Student: The target is a transposase, possibly just one domain of it: MSKRHILKEVNAKSMCGMEIVVEQIFENIFEKNLASSEIQQNWLPLSKIVISDKVINLDQDNSFAHPRTGKVFKVLNS

The starting binder is an antibody Fv: VH: EVQLVESGGGLVQPGGSLRLSCAASGFTLGNLIMSWVRQAPGKGPEWVANIIDDNGLIHYVDSVKGRFTISRDNAKNSLYLQMNSLRAEDTAVYYCARLRTRGVIFEYWGQGTLVTVSS VL: DIQMTQSPSSLSASVGDRVTVTCRASEFVGNYLNWYQQKPGKAPKVLIYAADKLESGVPSRFSGSGSGTDFTLTISSLQPEDFATYYCQQLNVLSFTFGQGTKLEIK

Predicted structure:
Amino acid sequence: MSKRHILKEVNAKSMCGMEIVVEQIFENIFEKNLASSEIQQNWLPLSKIVISDKVINLDQDNSFAHPRTGKVFKVLNS
Amino acid sequence: EVQLVESGGGLVQPGGSLRLSCAASGFTLGNLIMSWVRQAPGKGPEWVANIIDDNGLIHYVDSVKGRFTISRDNAKNSLYLQMNSLRAEDTAVYYCARLRTRGVIFEYWGQGTLVTVSS
Amino acid sequence: DIQMTQSPSSLSASVGDRVTVTCRASEFVGNYLNWYQQKPGKAPKVLIYAADKLESGVPSRFSGSGSGTDFTLTISSLQPEDFATYYCQQLNVLSFTFGQGTKLEIK
Repeated sequence: MSKRHILKEVNAKSMCGMEIVVEQIFENIFEKNLASSEIQQNWLPLSKIVISDKVINLDQDNSFAHPRTGKVFKVLNS
Repeated sequence: EVQLVESGGGLVQPGGSLRLSCAASGFTLGNLIMSWVRQAPGKGPEWVANIIDDNGLIHYVDSVKGRFTISRDNAKNSLYLQMNSLRAEDTAVYYCARLRTRGVIFEYWGQGTLVTVSS
Repeated sequence: DIQMTQSPSSLSASVGDRVTVTCRASEFVGNYLNWYQQKPGKAPKVLIYAADKLESGVPSRFSGSGSGTDFTLTISSLQPEDFATYYCQQLNVLSFTFGQGTKLEIK
């Protein structure tokens, strides 16, 4: 039942169209396919990003405020 | 200037407990990814634990699960490792380390504190 | 836990030699692989991150290559200050595994 986490670079965009790169924390899920008996590893995004080495929670709409400037960005699903 | 200073090491019998402390200065510890890394005499480093956030995103190497607890106290700007049920194989120098997320590296290390588990 | 196996365990070389150290992961780690140098009495120092990226302030004689499970650290022209132990580390998950190390002795 050990869950693994990684950091992956993701894009985020402000309301004025500025794009930045931040890291997002992903959690891996081991799923066993009962029909094939294979274990599949999926990486699912958590609502946590890292910017300037600081861990910040995302709001429900995948947005955050930049810790230095206060500008609001939204993590892009790509 | 970034500094990490570990303390609380010492000699303890098997089955005993120790609490390690890591005082941070030059930065606020709060929402940074922090880790404990240990190195046994004559061996390579071994990552022990990390704390990603205070609400339970915490990982341990399998050999210490259920025995060690990582925590931090942001009011004291300090990281802790509570070590219970100590074994001879836990003998090592224990380092507190701060993760730089770009490149995923341990950028800053303390000087280490020695834990010796011996009868 | 992912096992990291380094080869060789130790080697001796002369100043000016080209030295190669390898690291194999028991699982796919992509390019999430760092190389560290450690001298006696000191904490490890990162040389290479993300498999092939040189850390700031590290001499250009150090280089890294590989991806997936097989990785190589190369020192192109060995210098006297390169006497140390070298470790690889996988970071594909936020629980890290080091190799057992390669001790480099200068003849």

Where do they meet?

Tutor: Mostly along the target's strands. With each chain numbered sequentially, VL L94 makes a backbone hydrogen bond with target H5, which VH L57 and H59 also contact. VH N31 pairs with the backbone of target V55, while VH I33 and I52 pack against that valine. VH T101 hydrogen-bonds to target D53, and salt bridges join VH D53 to target K48 and VL E27 to target R4. All structures and effects on binding here are computed, not measured, and reflect how a structure prediction model judges the interface.

Student: What does VH I33->H / VH V104->L / VL V93->L do?

Tutor: It comes out far behind the start in the prediction. Originally VH I33 rests on target V55, VL V93 lies against target R4 and I6, and VH V104 grazes target L7. A polar histidine may suit the valine poorly, but the variant cannot be placed reliably, so that is a guess.

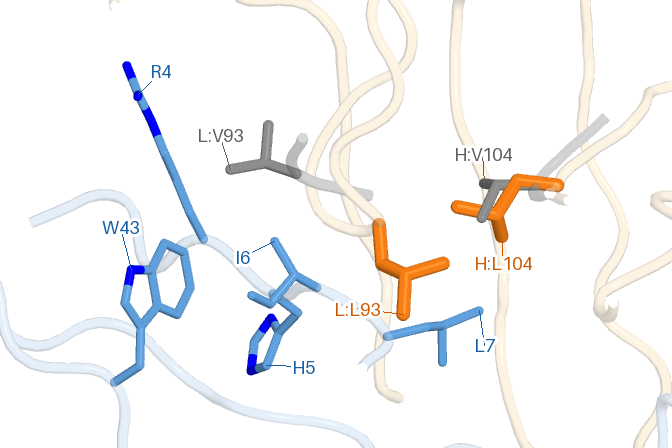
VL V93->L / VH V104->L laid onto the earlier pose, with old side chains gray, new ones orange, and target residues including R4, I6 and L7 blue. Dashes in these pictures mark polar contacts in a single prediction; the text follows the consensus of the predictions, so the two can differ.

Student: And VH L32->A / VH D53->M?

Tutor: The modelled interface deteriorates. Alanine gives up the leucine's packing on target D53 and K54. Methionine reaches target V55 but cannot keep the salt bridge to target K48. New contacts elsewhere, including a bridge from VH R98 to target D53, apparently do not compensate.

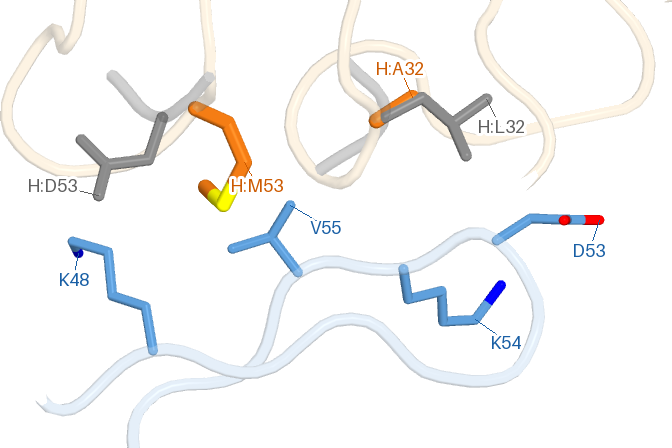
VH D53->M / VH L32->A with target K48, D53, K54 and V55.

Student: How about VH N31->I / VH L57->F / VH R100->S?

Tutor: That is predicted to be very damaging. VH N31 contacts target K54 and V55, VH L57 sits against target H5, I25 and K48, and VH R100 skims target D53. Phenylalanine might crowd the leucine's spot, though no dependable pose shows this.

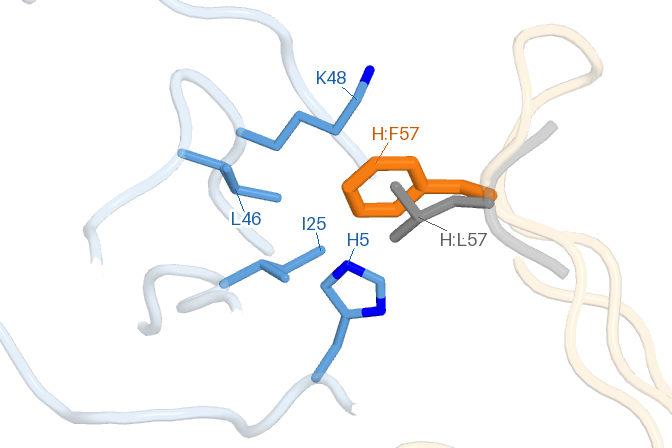
VH L57->F with target H5, I25, L46 and K48.

Student: What happens with VH I33->G / VH I52->Y?

Tutor: The design falls far behind in the prediction, and its placement is uncertain. Both isoleucines pack on target V55. Removing one side chain and enlarging the other plausibly spoils that hydrophobic fit.

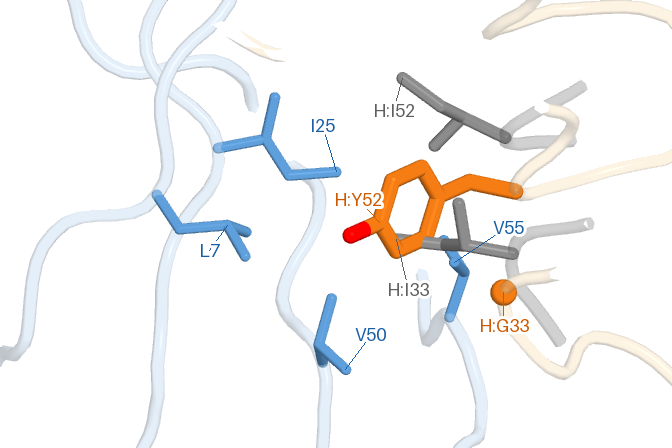
VH I52->Y / VH I33->G with target L7, I25, V50 and V55.

Student: And VH I33->W / VH L57->S / VH H59->L?

Tutor: The modelled interface deteriorates sharply, leaving no trustworthy pose. Tryptophan may be too large beside target V55, serine offers less surface to target H5 and I25, and leucine cannot make the histidine's hydrogen bond to target H5. Any of these could be responsible.

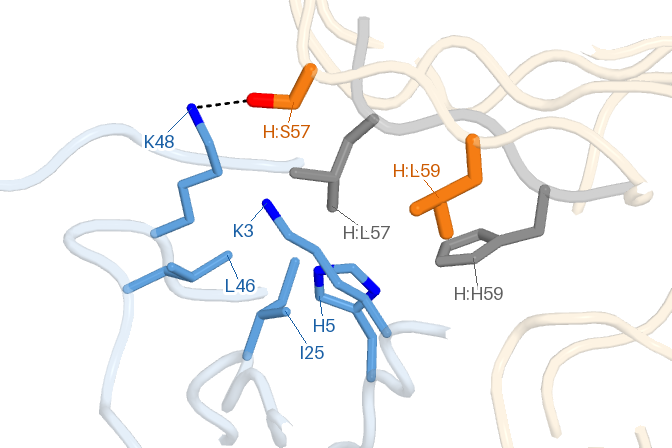
VH L57->S / VH H59->L with target residues including H5, I25 and K48.

Student: What about VL G30->D / VL L91->T / VL N92->F?

Tutor: This comes out ahead in the prediction and replaces the start as the current lead. VL positions 30 and 91 make no lasting target contact before or after, and VL F92 only brushes target H5 and I6, as the asparagine does. The contacts do not explain the gain.

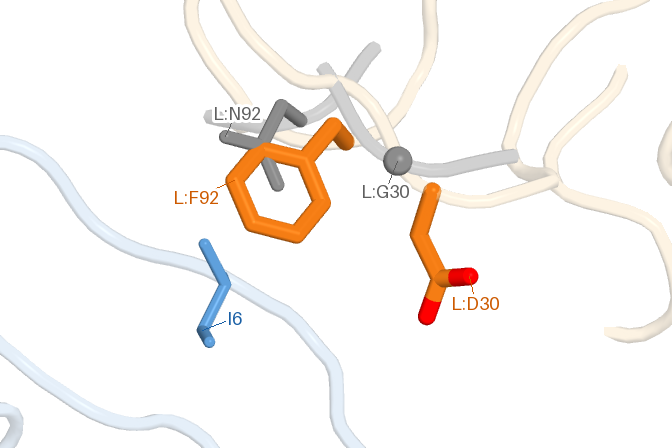
VL N92->F / VL G30->D with target I6.

Student: How does VH N55->D / VH I58->T fare on that background?

Tutor: The modelled interface improves, and both changes join the current lead. VH N55 has no steady partner, whereas the aspartate forms a salt bridge with target K48 and a hydrogen bond to target N57. VH L57 loses packing on target L46 and K48, and VH position 58 stays out of contact. A second carboxylate beside the positive lysine is the likely benefit, although neither change is tested alone.

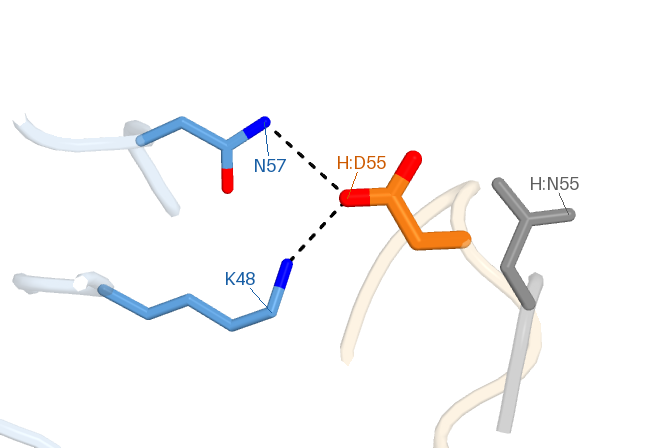
VH N55->D with target K48 and N57.

Student: And VH N31->Y / VH L32->K?

Tutor: It comes out behind the current lead in the prediction. Tyrosine keeps the backbone bond to target V55 and adds packing on target K54. Lysine retains the leucine's contact with target D53 but not K54, and VH D55 loses its bond to target N57. Those losses may outweigh the new packing.

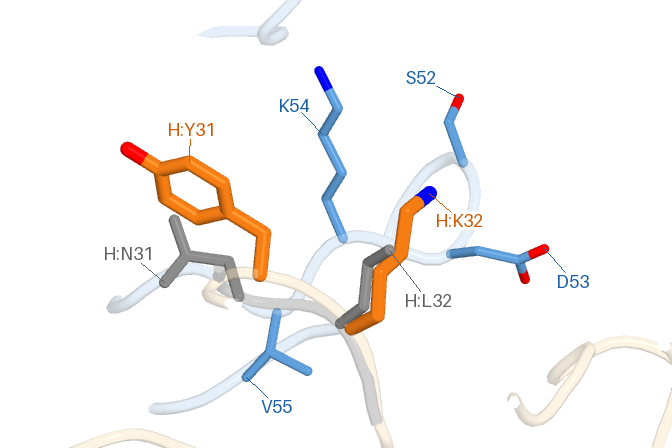
VH N31->Y / VH L32->K with target S52, D53, K54 and V55.

Student: What does VH I52->V / VH I105->L do?

Tutor: It is predicted to be tolerated, with no gain to carry forward. In the current lead, VH I52 only lightly touches target I25 and V55, and the smaller valine does likewise. Neither residue at VH position 105 engages the target.

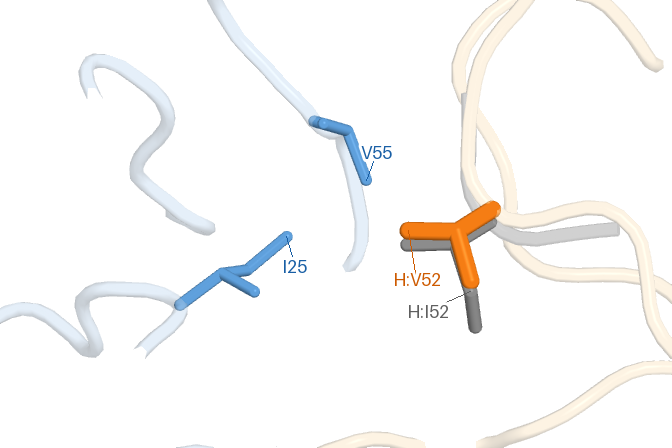
VH I52->V with target I25 and V55.

Student: How about VH D55->G / VL F92->Y / VL S95->P?

Tutor: These are predicted to be severely damaging, and no reliable pose emerges. Glycine removes the carboxylate that meets target K48 and N57. The two VL positions have little or no target contact beforehand, but proline could distort the backbone next to VL L94, which pairs with target H5.

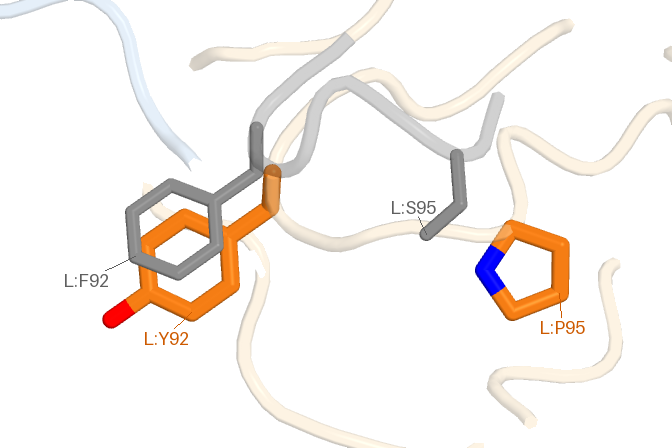
VL F92->Y / VL S95->P laid onto the earlier pose, with no target residue close enough to draw.

Student: And VH H59->G / VH L99->H / VL Y32->Q?

Tutor: The modelled interface deteriorates. Glycine loses both the hydrogen bond and the packing with target H5, while the other two positions remain marginal contacts. VH T101 also slips off target L7, although VL F92 gains packing on target I6. The missing VH H59 ring is the simplest suspect.

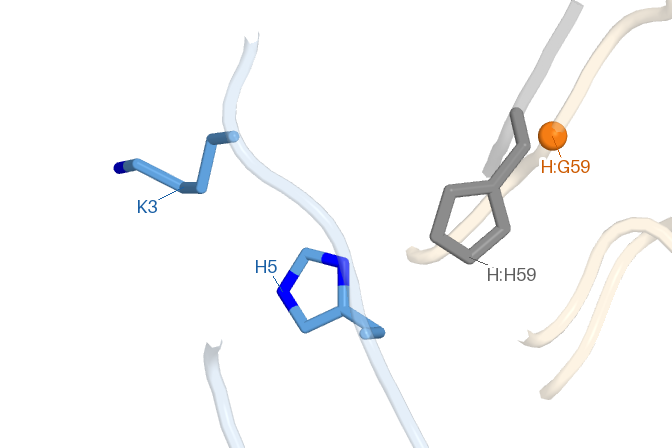
VH H59->G with target K3 and H5.

Student: What about VH G30->S / VH I52->V / VH I105->L?

Tutor: It comes out level in the prediction, so the current lead stays. VH S30 and T28 gain backbone hydrogen bonds to target K54, and VH R98 bridges to target D53, while the two conservative swaps keep their contacts. Extra contacts do not necessarily improve predicted binding.

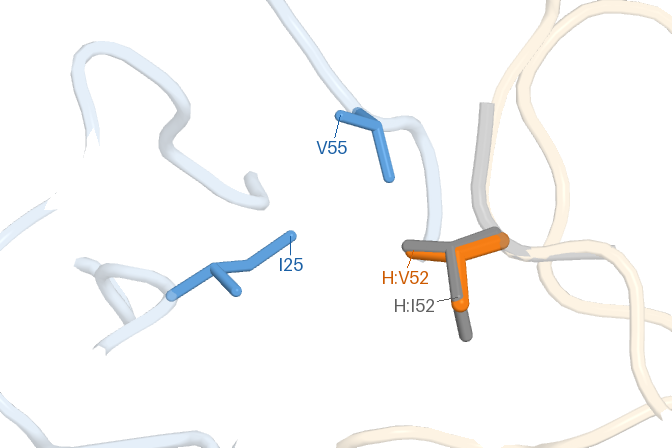
VH I52->V beside target I25 and V55.

Student: And VH L29->I / VH I52->V / VL D52->N?

Tutor: The modelled interface is about as good as before, and nothing is adopted. Valine still grazes target I25 and V55, and the other two positions have no steady target contact. VH G30 picks up a backbone bond to target K54 without evident benefit.

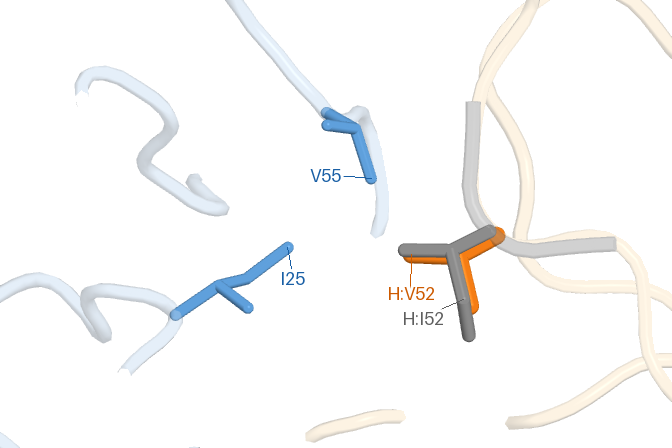
VH I52->V shown with target I25 and V55.

Student: What happens with VH I52->W / VH D53->Y?

Tutor: That lands far behind in the prediction. Tryptophan turns a light touch into packing on target L7, I25 and V55. Tyrosine, however, loses the aspartate's packing and its salt bridge to target K48, and VH D55 lets go of target N57. Added hydrophobic bulk seems a poor substitute for that polar network.

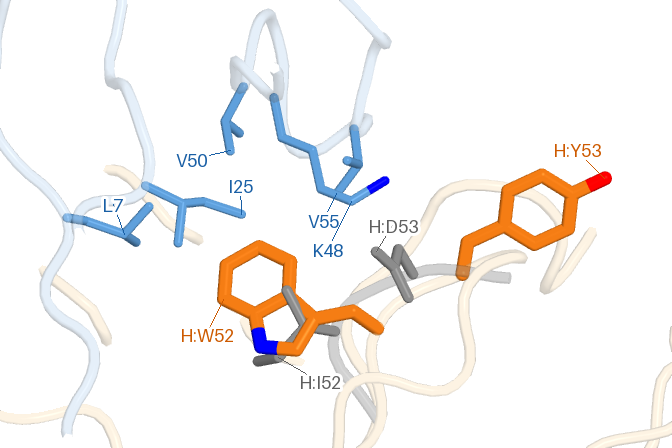
VH D53->Y / VH I52->W with target L7, I25, K48, V50 and V55.

Student: How does VH G30->S / VH I105->L fare?

Tutor: It is predicted to be tolerated, but does not displace the current lead. The bonds from VH S30 and T28 to target K54 and the VH R98 bridge to target D53 reappear, so they do not require valine at VH position 52.

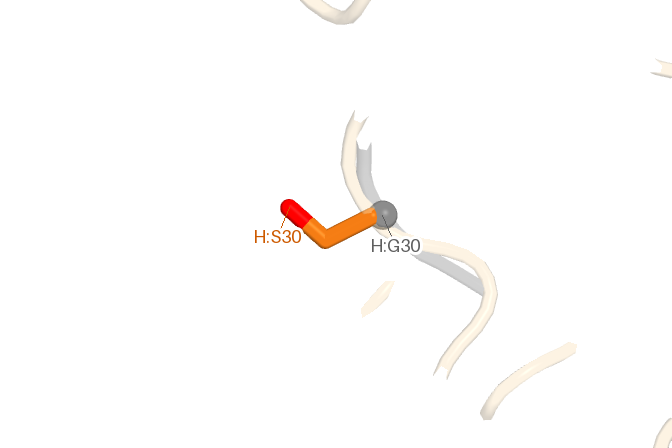
VH G30->S, with no target residue near enough to draw.

Student: And VH I105->L / VL D52->N?

Tutor: The prediction puts it about even with the current lead, which stays. Neither position holds a target contact before or after, consistent with a neutral result.

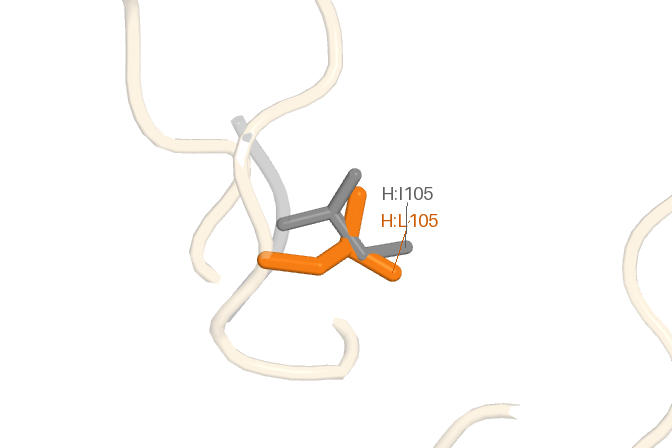
VH I105->L, with no target residue within drawing range.

Student: What about VH L32->P / VH D53->W / VL L94->W?

Tutor: The modelled interface deteriorates greatly. Without a credible pose the cause is uncertain, but established contacts are at risk throughout: VH L32 on target D53 and K54, the VH D53 bridge to target K48, and VL L94 on target H5 and L7.

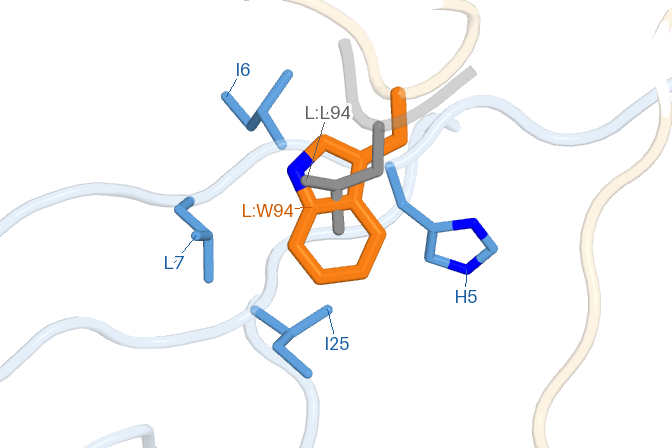
VL L94->W with target H5, I6, L7 and I25.

Student: And VH L32->R / VL T91->L?

Tutor: This is predicted to be tolerated, and is not carried forward. Arginine keeps the leucine's packing on target K54 despite their like charges, but not on target D53. Packing elsewhere is both gained and lost, perhaps balancing out, and the restored VL L91 remains out of contact.

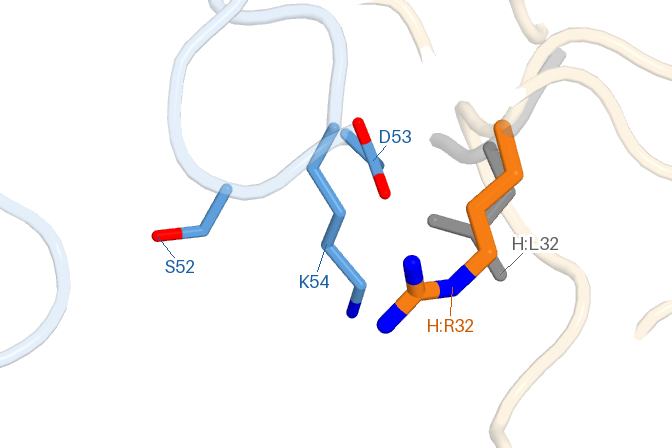
VH L32->R with target S52, D53 and K54.

Student: Which design is best overall?

Tutor: The one carrying VH N55->D / VH I58->T / VL G30->D / VL L91->T / VL N92->F. It comes out far ahead of the start in the prediction, with moderate confidence in its interface: VH: EVQLVESGGGLVQPGGSLRLSCAASGFTLGNLIMSWVRQAPGKGPEWVANIIDDDGLTHYVDSVKGRFTISRDNAKNSLYLQMNSLRAEDTAVYYCARLRTRGVIFEYWGQGTLVTVSS VL: DIQMTQSPSSLSASVGDRVTVTCRASEFVDNYLNWYQQKPGKAPKVLIYAADKLESGVPSRFSGSGSGTDFTLTISSLQPEDFATYYCQQTFVLSFTFGQGTKLEIK

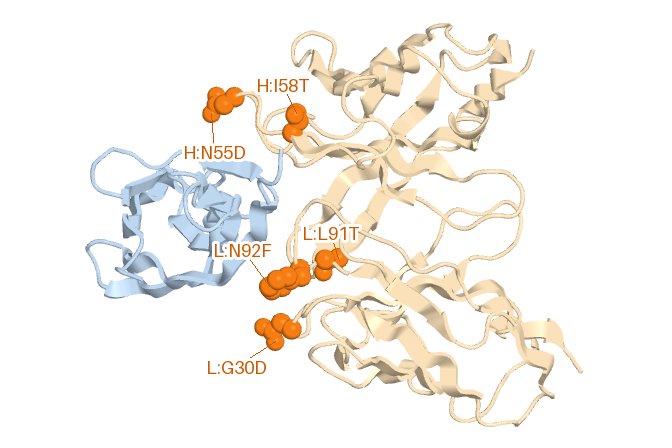
The whole final complex, with the target pale blue, the binder pale orange, and side chains that differ from the start as orange spheres.

Student: So what does this target want from a binder?

Tutor: The predictions favor aspartates at VH 53 and 55 facing target K48, and a histidine at VH 59 that both packs on and hydrogen-bonds to target H5. They favor keeping medium-sized aliphatic side chains: VH I33 on target V55, and VH L57, VL V93 and VL L94 along the target strand from R4 to L7. The best design also retains the backbone pairing of VH N31 and VL L94, the bonds from VH T101 to target D53, and the VL E27 bridge to target R4.

Conservative swaps at the margins are predicted to be tolerated, including valine at VH 52. The predictions disfavor designs that remove either aspartate or the histidine, or that put large aromatics at VH 33, 52 or 57 or at VL 94. Because every design combines changes, these preferences for single positions remain inferences.